# Fitting a minibinder to AmpR

The surface covered by the binder was a patch of helices and loops, where leucines, isoleucines and aromatic rings lay beside an acidic rim. It belonged to AmpR, a transcriptional activator from Enterobacteriaceae.

Target sequence: MSKRLPPLNALRVFDAAARHLSFTRAAEELFVTQAAVSHQIKSLEDFLGLKLFRRRNRSLLLTEEGQSYFLDIKEIFFAINRRDA

Starting binder, a helical protein of 93 residues: PDEEALRRLIRKLRRVFRSPPSEQDELAEDFLRELRRAGGEFGPEFFRELIRRIKRELRRGVARNFRDKAIFALLLARVRRFLRLAERRAAAQ

Predicted starting complex, target first:
Amino acid sequence: MSKRLPPLNALRVFDAAARHLSFTRAAEELFVTQAAVSHQIKSLEDFLGLKLFRRRNRSLLLTEEGQSYFLDIKEIFFAINRRDA
Amino acid sequence: PDEEALRRLIRKLRRVFRSPPSEQDELAEDFLRELRRAGGEFGPEFFRELIRRIKRELRRGVARNFRDKAIFALLLARVRRFLRLAERRAAAQ
């Protein structure tokens, strides 16, 4: 049952990778290896049943699902803006 | 149009976060089971409205601790997956 929850470490890794669009720079920020970042992202994607990143000509990009999840994570965990629509 | 289905899903969502941690996994699965039923019945507009209501629950503070927020993120991601499936079906018509 705990496997149904995104682990906190994978969420931190995702946030860094999404901000940098680089597993290497995310690894540098988090003081881990790039392989560890890649593994955590793959694990999160498997857990969610979604692809969050894709590659295009050696560039790392968020998928549409990845962009939505990034915004959701920011809203859920870190900051809720008081600007009302 | 399917207000009953929307209300039922939101009621199940609230139950997850109002229940003891020992019950939350089973109640989250109950929500997902109902969501899978809706996935076979409704178009994208249903899931867009469901997402709006789920986000309203977030703003009301339904997810209070880290565990709640992790579960909430999972459930919302699954609803977005069903929206995409519904959009693909609509585009294929």

All structures and outcomes here came from computation, and none from experiment. Each candidate was made from the current lead and compared with it. Swaps were always in the binder, and three-letter labels mean the target's residues unless marked otherwise.

## Helix 4 and the nonpolar patch

The first candidate changed phenylalanine 66 to tryptophan, alanine 70 to proline and alanine 77 to leucine. Position 66 had rested against Leu8 and Phe77, 70 had grazed Pro6 and Phe77, and 77 had met Tyr69. Predicted affinity fell sharply, and no reliable complex emerged. Proline may have disrupted helix 4.

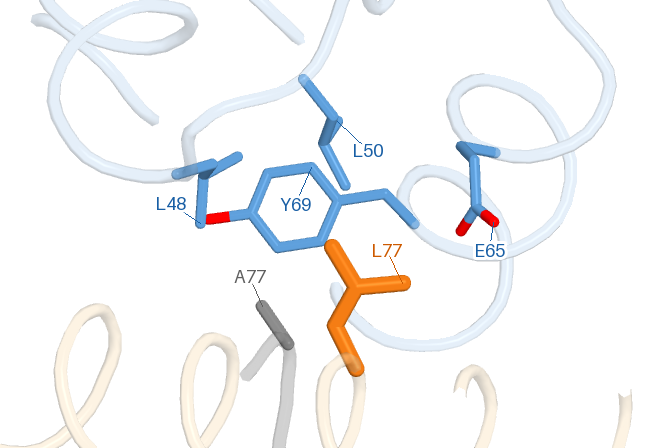
Alanine 77 to leucine near the target's Leu48, Leu50 and Tyr69, with the old side chain gray, the new one orange and target residues blue. In every panel, a dashed line is a polar contact in that particular model; the text follows the consensus of the predictions, so the two can differ.

Next came leucine 58 to isoleucine, phenylalanine 66 to leucine and arginine 84 to glutamate. These positions had touched, respectively, Glu75 and Ile76, Leu8 and Phe77, and Glu64 and Glu65, with a salt bridge to Glu64. Predicted binding was weaker. Leucine 66 kept its partners, but isoleucine lost Glu75, and glutamate traded the salt bridge for likely repulsion from Glu65.

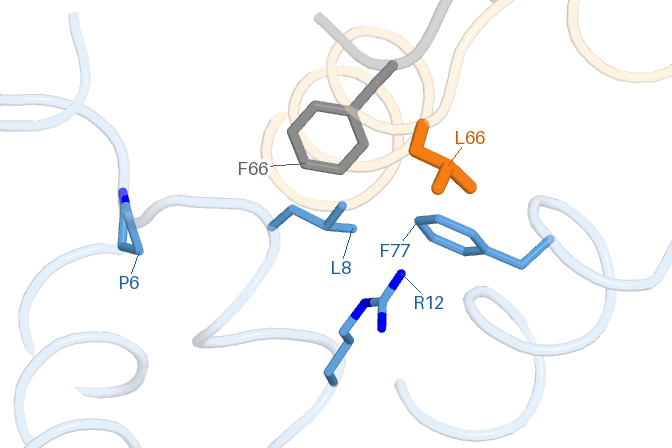
Phenylalanine 66 to leucine beside the target's Leu8 and Phe77.

Alanine 70 to phenylalanine, phenylalanine 72 to leucine and alanine 77 to leucine altered side chains near Pro6, Ile76 and Tyr69, respectively. This candidate underperformed in silico. The new ring reached Leu8 and Leu11, position 72 kept Ile76, and 77 added Leu48, so the contacts did not explain the decline.

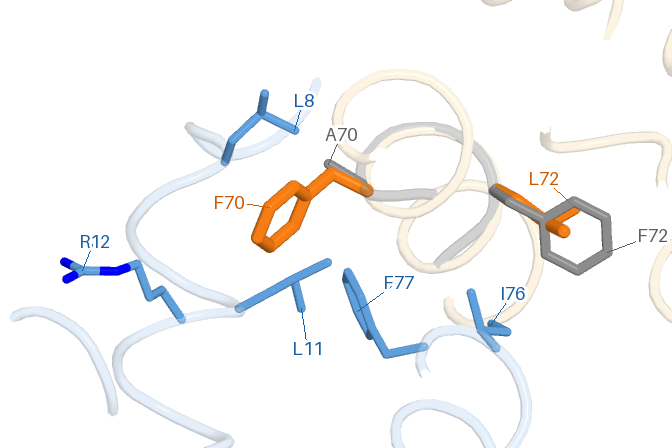
Alanine 70 to phenylalanine and phenylalanine 72 to leucine, overlaid on the new pose near the target's Leu8, Leu11 and Ile76.

Glutamate 29 to methionine, at a site skimming Arg4, joined alanine 70 to phenylalanine and alanine 77 to glutamate, near Pro6 and Tyr69. Predicted affinity fell. The binder shifted, with methionine reaching Phe47 and the ring covering Pro6, Pro7, Leu8 and Leu11. Glutamate 77 sat among nonpolar residues and near Asp72, probably a poor home for negative charge.

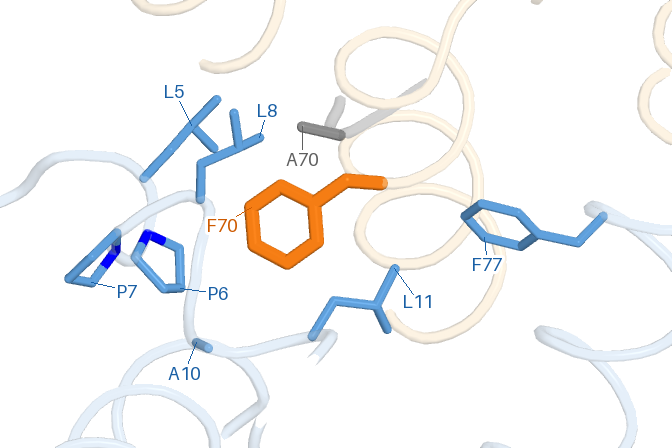
Alanine 70 to phenylalanine by the target's Pro6, Pro7, Leu8 and Leu11.

Another candidate combined phenylalanine 66 to lysine, alanine 70 to tryptophan and arginine 80 to tyrosine. The first two sites had bordered Phe77, and the arginine had paired with Asp72. It underperformed badly in silico and found no dependable placement. Charge in a greasy patch, crowding and a lost salt bridge were all plausible causes.

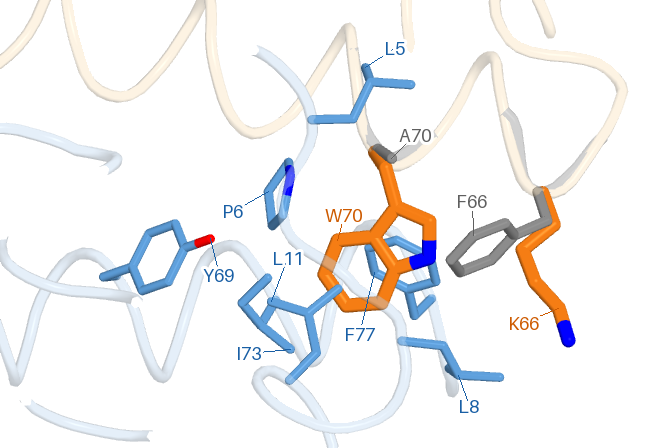
Alanine 70 to tryptophan and phenylalanine 66 to lysine, laid onto the earlier pose near the target's Leu8 and Phe77.

## The amino terminus and the acidic rim

Glutamate 29 to leucine changed the helix 2 residue that skimmed Arg4, while arginine 60 to alanine and arginine 64 to lysine changed residues with no lasting target contact. Predicted affinity rose, and this became the current lead. Leucine lay against Lys3 and Arg4, and binder positions 28, 32 and 71 gained Leu5, Phe47 and Leu8, respectively. Helix 2 seemed better seated, though no swap was tested alone.

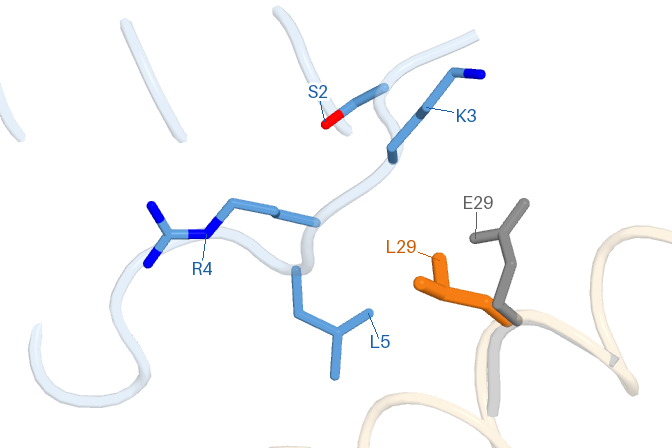
Glutamate 29 to leucine, overlaid on the new pose beside the target's Lys3, Arg4 and Leu5.

Then came arginine 36 to valine, leucine 58 to alanine and lysine 69 to glutamate. The arginine had no steady partner, the leucine had covered Glu75 and Ile76, and the lysine had lain across Ile76 and Phe77. Predicted binding was much weaker, with no trustworthy complex. Shortening both side chains over Ile76 may have removed important nonpolar contact.

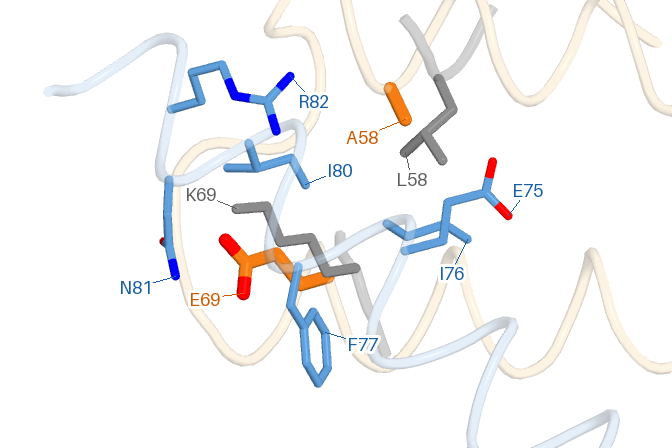
Lysine 69 to glutamate and leucine 58 to alanine near the target's Glu75, Ile76 and Phe77.

Lysine 55 to histidine, leucine 76 to phenylalanine and arginine 84 to tyrosine involved a salt bridge to Glu75, contact with Asp72, and light contact with Leu50 and Glu65, respectively. Predicted affinity was essentially unchanged, and the current lead stayed. Histidine only brushed Glu75, phenylalanine kept Asp72 and tyrosine had no stable partner, suggesting some tolerance along this rim.

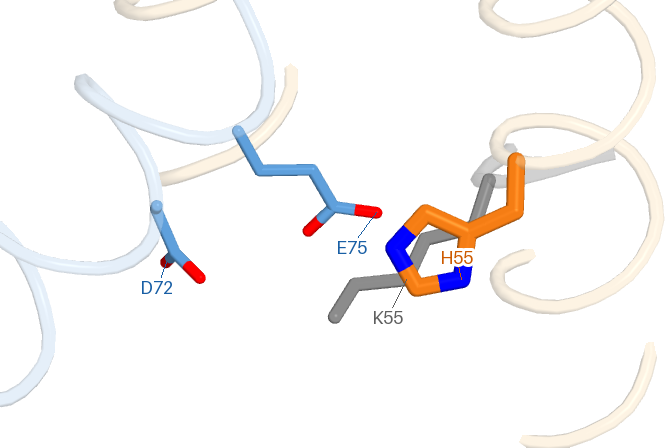
Lysine 55 to histidine beside the target's Asp72 and Glu75.

## Around Phe77 and Phe47

The next swaps were alanine 63 to proline, in a loop without steady target contact; phenylalanine 66 to tyrosine, against Leu8, Arg12 and Phe77; and arginine 78 to methionine, against Phe47 and Leu48. The candidate outperformed the current lead in silico and replaced it. Tyrosine kept Arg12 and Phe77 and hydrogen-bonded to the Arg12 backbone, plausibly anchoring the ring. Proline grazed Ile80, methionine kept Leu48, and the binder's Arg81 bonded to the Leu48 backbone, although some nonpolar contacts disappeared.

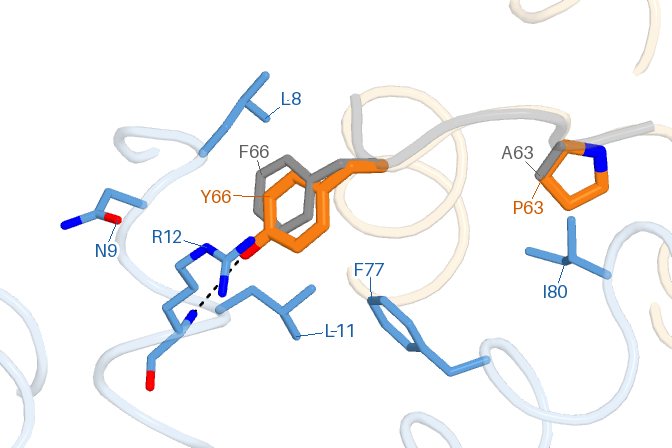
Phenylalanine 66 to tyrosine and alanine 63 to proline near the target's Arg12, Phe77 and Ile80.

Leucine 32 to arginine, phenylalanine 72 to isoleucine and leucine 76 to arginine replaced residues that grazed Phe47, covered Ile76 and met Asp72, respectively. Predicted affinity fell steeply. Isoleucine kept Ile76, arginine 32 bonded to the Ser2 backbone, and arginine 76 bridged to Asp72 and Glu75. However, the binder's Lys55 and Leu58 lost Glu75, so the new charge may have displaced existing contacts.

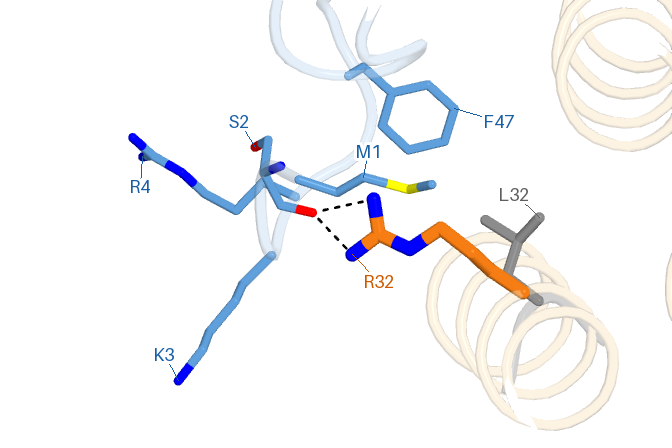
Leucine 32 to arginine near the target's Met1, Ser2 and Phe47.

Tyrosine 66 to phenylalanine came with arginine 67 to glycine and lysine 69 to histidine. Besides the tyrosine's bond to Arg12, position 67 had touched Leu8, and 69 had spanned Ile76, Phe77 and Ile80. Predicted binding was far weaker, and the complex could not be modelled reliably. The hydroxyl was gone, and glycine may have loosened the helix.

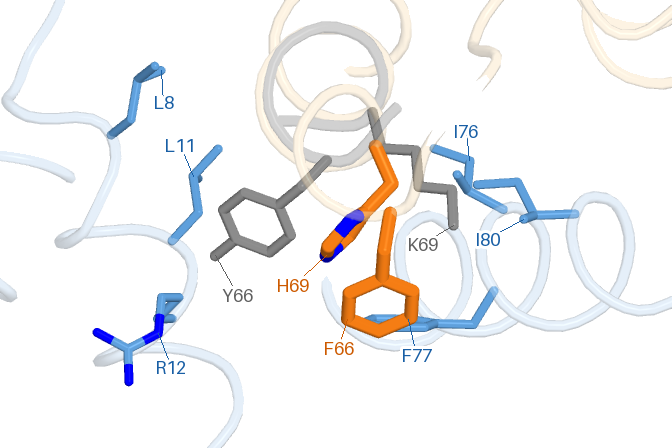
Lysine 69 to histidine and tyrosine 66 to phenylalanine near the target's Arg12, Ile76 and Phe77.

Leucine 32 to methionine, lysine 69 to asparagine and methionine 78 to lysine changed residues facing Phe47, the Ile76 patch and Leu48, respectively. Predicted affinity fell. All three kept their partners, and lysine 78 added a bond to the Phe47 backbone, leaving no clear explanation in the contacts.

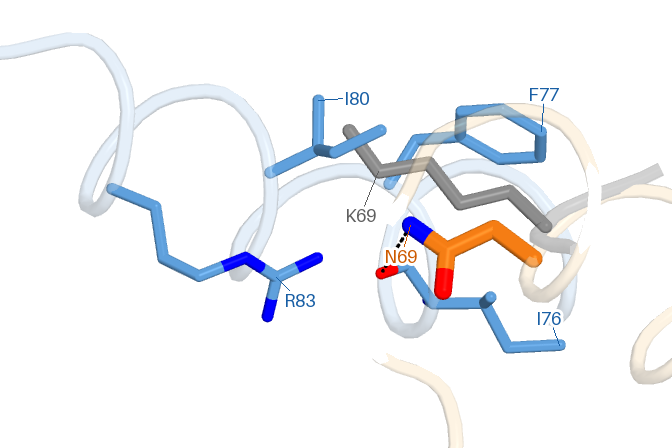
Lysine 69 to asparagine beside the target's Ile76, Phe77 and Ile80.

Alanine 28 to arginine, tyrosine 66 to phenylalanine and methionine 78 to glutamate altered the partners of Leu5, Arg12 and Leu48, respectively. The candidate underperformed by a wide margin in silico. Arginine left Leu5, phenylalanine touched Leu8 and Phe77 without the hydrogen bond, and glutamate lost steady contact. Losses at all three sites probably added up.

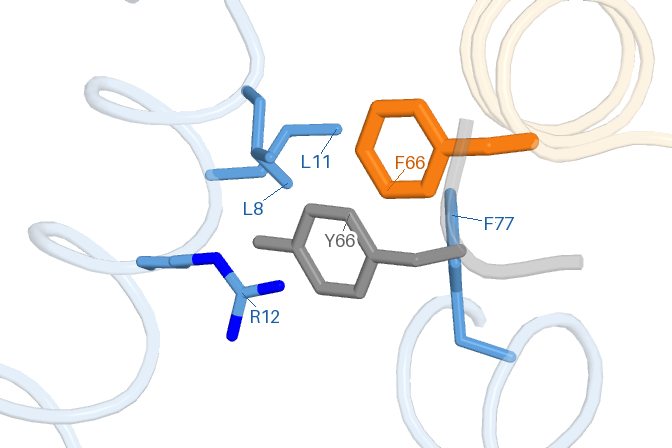
Tyrosine 66 to phenylalanine among the target's Leu8, Arg12 and Phe77.

Leucine 58 to phenylalanine, tyrosine 66 to tryptophan and arginine 80 to glutamine followed. The leucine had covered Glu75, Ile76 and Ala79, the tyrosine Arg12 and Phe77, and the arginine had paired with Asp72. Predicted binding weakened greatly. Phenylalanine disengaged, tryptophan lost Phe77 and the hydrogen bond, and the salt bridges to Asp72 and Glu75 vanished. The bigger rings apparently fitted poorly.

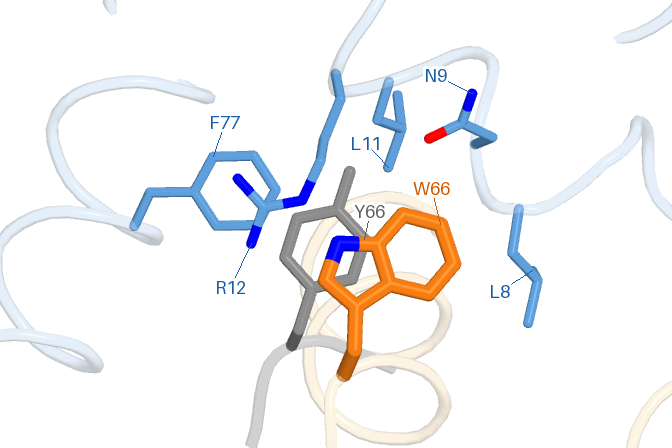
Tyrosine 66 to tryptophan near the target's Leu8, Arg12 and Phe77.

## The edges of the interface

Proline 63 to glycine, arginine 67 to tyrosine and arginine 84 to phenylalanine changed residues that grazed Ile80, touched Leu8 and hydrogen-bonded to Ser68, respectively. Predicted affinity fell heavily. Tyrosine kept Leu8, but glycine lost Ile80, and phenylalanine met Glu65 without bonding to Ser68. Since a ring at 84 had been tolerated earlier, a floppier loop may have contributed.

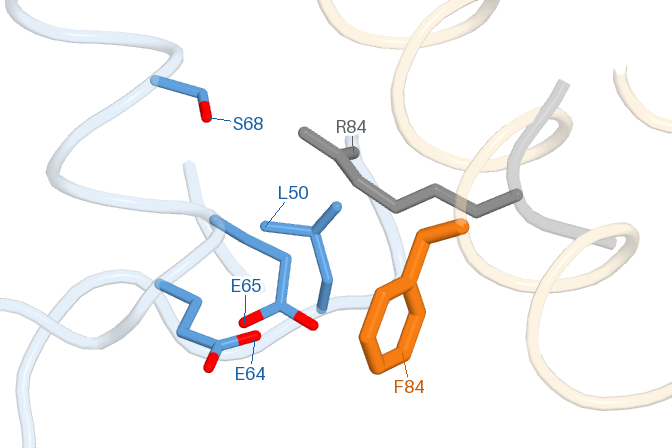
Arginine 84 to phenylalanine near the target's Glu65 and Ser68.

Leucine 29 to glutamate, lysine 55 to tyrosine and methionine 78 to tyrosine replaced the partners of Lys3, Glu75 and Leu48, respectively. Predicted binding was much weaker. The tyrosines bonded to Asp72 and the Phe47 backbone, and glutamate moved to Ser2. Those gains apparently could not offset losing the Glu75 salt bridge, position 78's contact with Leu48 and position 28's with Leu5.

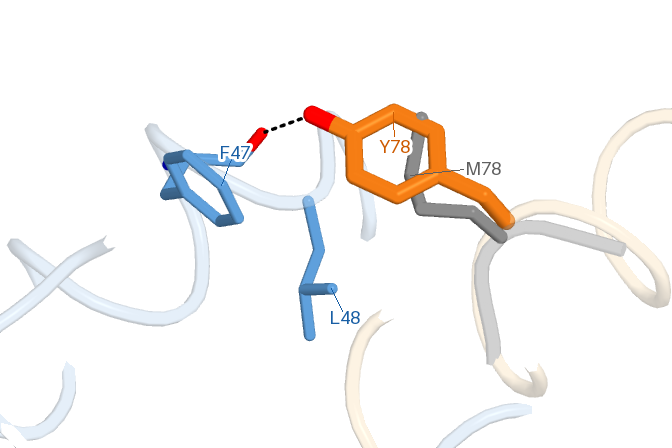
Methionine 78 to tyrosine beside the target's Phe47 and Leu48.

Glutamate 23 to arginine and glutamate 41 to arginine, both without steady target contact, accompanied arginine 67 to asparagine, against Leu8. Predicted affinity rose, giving a new current lead. Asparagine kept Leu8 and neither arginine found a partner, so direct contacts did not account for the gain.

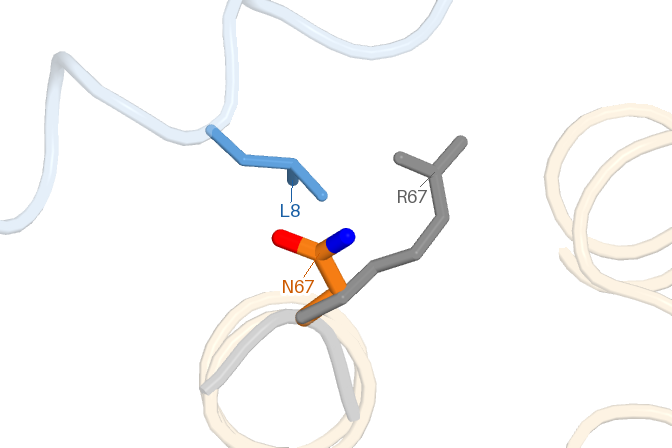
Arginine 67 to asparagine beside the target's Leu8.

Leucine 29 to alanine, leucine 74 to glutamate and methionine 78 to phenylalanine changed residues lying against Lys3 and Leu5, Pro6 and Phe47, and Leu48, respectively. The candidate underperformed markedly in silico. The binder shifted, helix 2 let go of Leu5, and phenylalanine only brushed Met1 and Leu48. Glutamate lost Pro6 and stayed against Phe47, probably a costly place for charge.

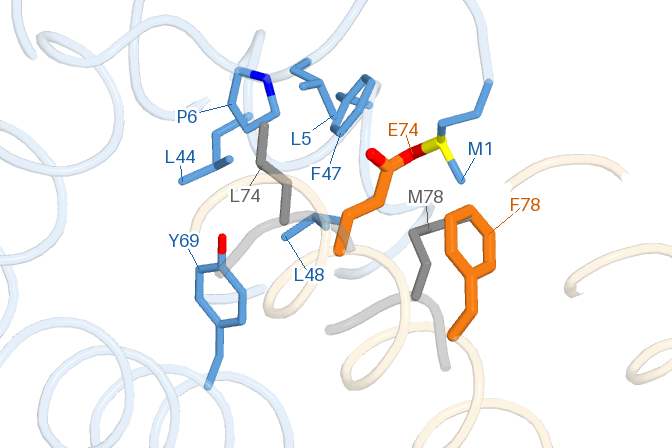
Leucine 74 to glutamate and methionine 78 to phenylalanine near the target's Pro6, Phe47 and Leu48.

## What the surface favored

The best design carried Arg23, Leu29, Arg41, Ala60, Pro63, Lys64, Tyr66, Asn67 and Met78 as its new binder residues. Its predicted binding was far stronger than the starting design's, with a confidently modelled interface.

Final binder: PDEEALRRLIRKLRRVFRSPPSRQDELALDFLRELRRAGGRFGPEFFRELIRRIKRELRAGVPKNYNDKAIFALLLAMVRRFLRLAERRAAAQ

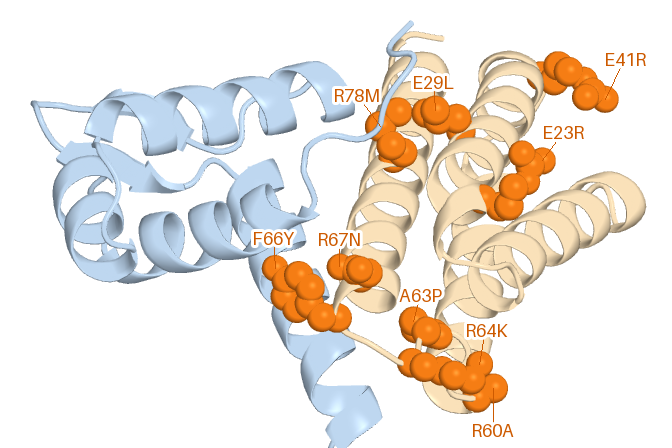
The final complex, with the target pale blue, the binder pale orange and the changed side chains as orange spheres.

Because swaps came in groups, each preference remained an inference. The predictions favored a largely nonpolar core, with binder leucines at 29 over Lys3 and Leu5, at 58 over Ile76 and at 74 over Pro6 and Phe47, and methionine at 78 against Leu48. They favored tyrosine at 66, which in the final model touched Leu11 and Phe77 and bonded to the backbone of Leu8 instead of Arg12. Lysine 69 lay across Ile76 and Phe77, while at the rim arginine 80 paired with Asp72 and the more replaceable lysine 55 with Glu75.

The predictions argued against enlarging the binder's alanines 70 and 77, putting glycine at 63 or 67, adding rings at 58 or 78, and placing acidic side chains against the nonpolar patch or the acidic rim.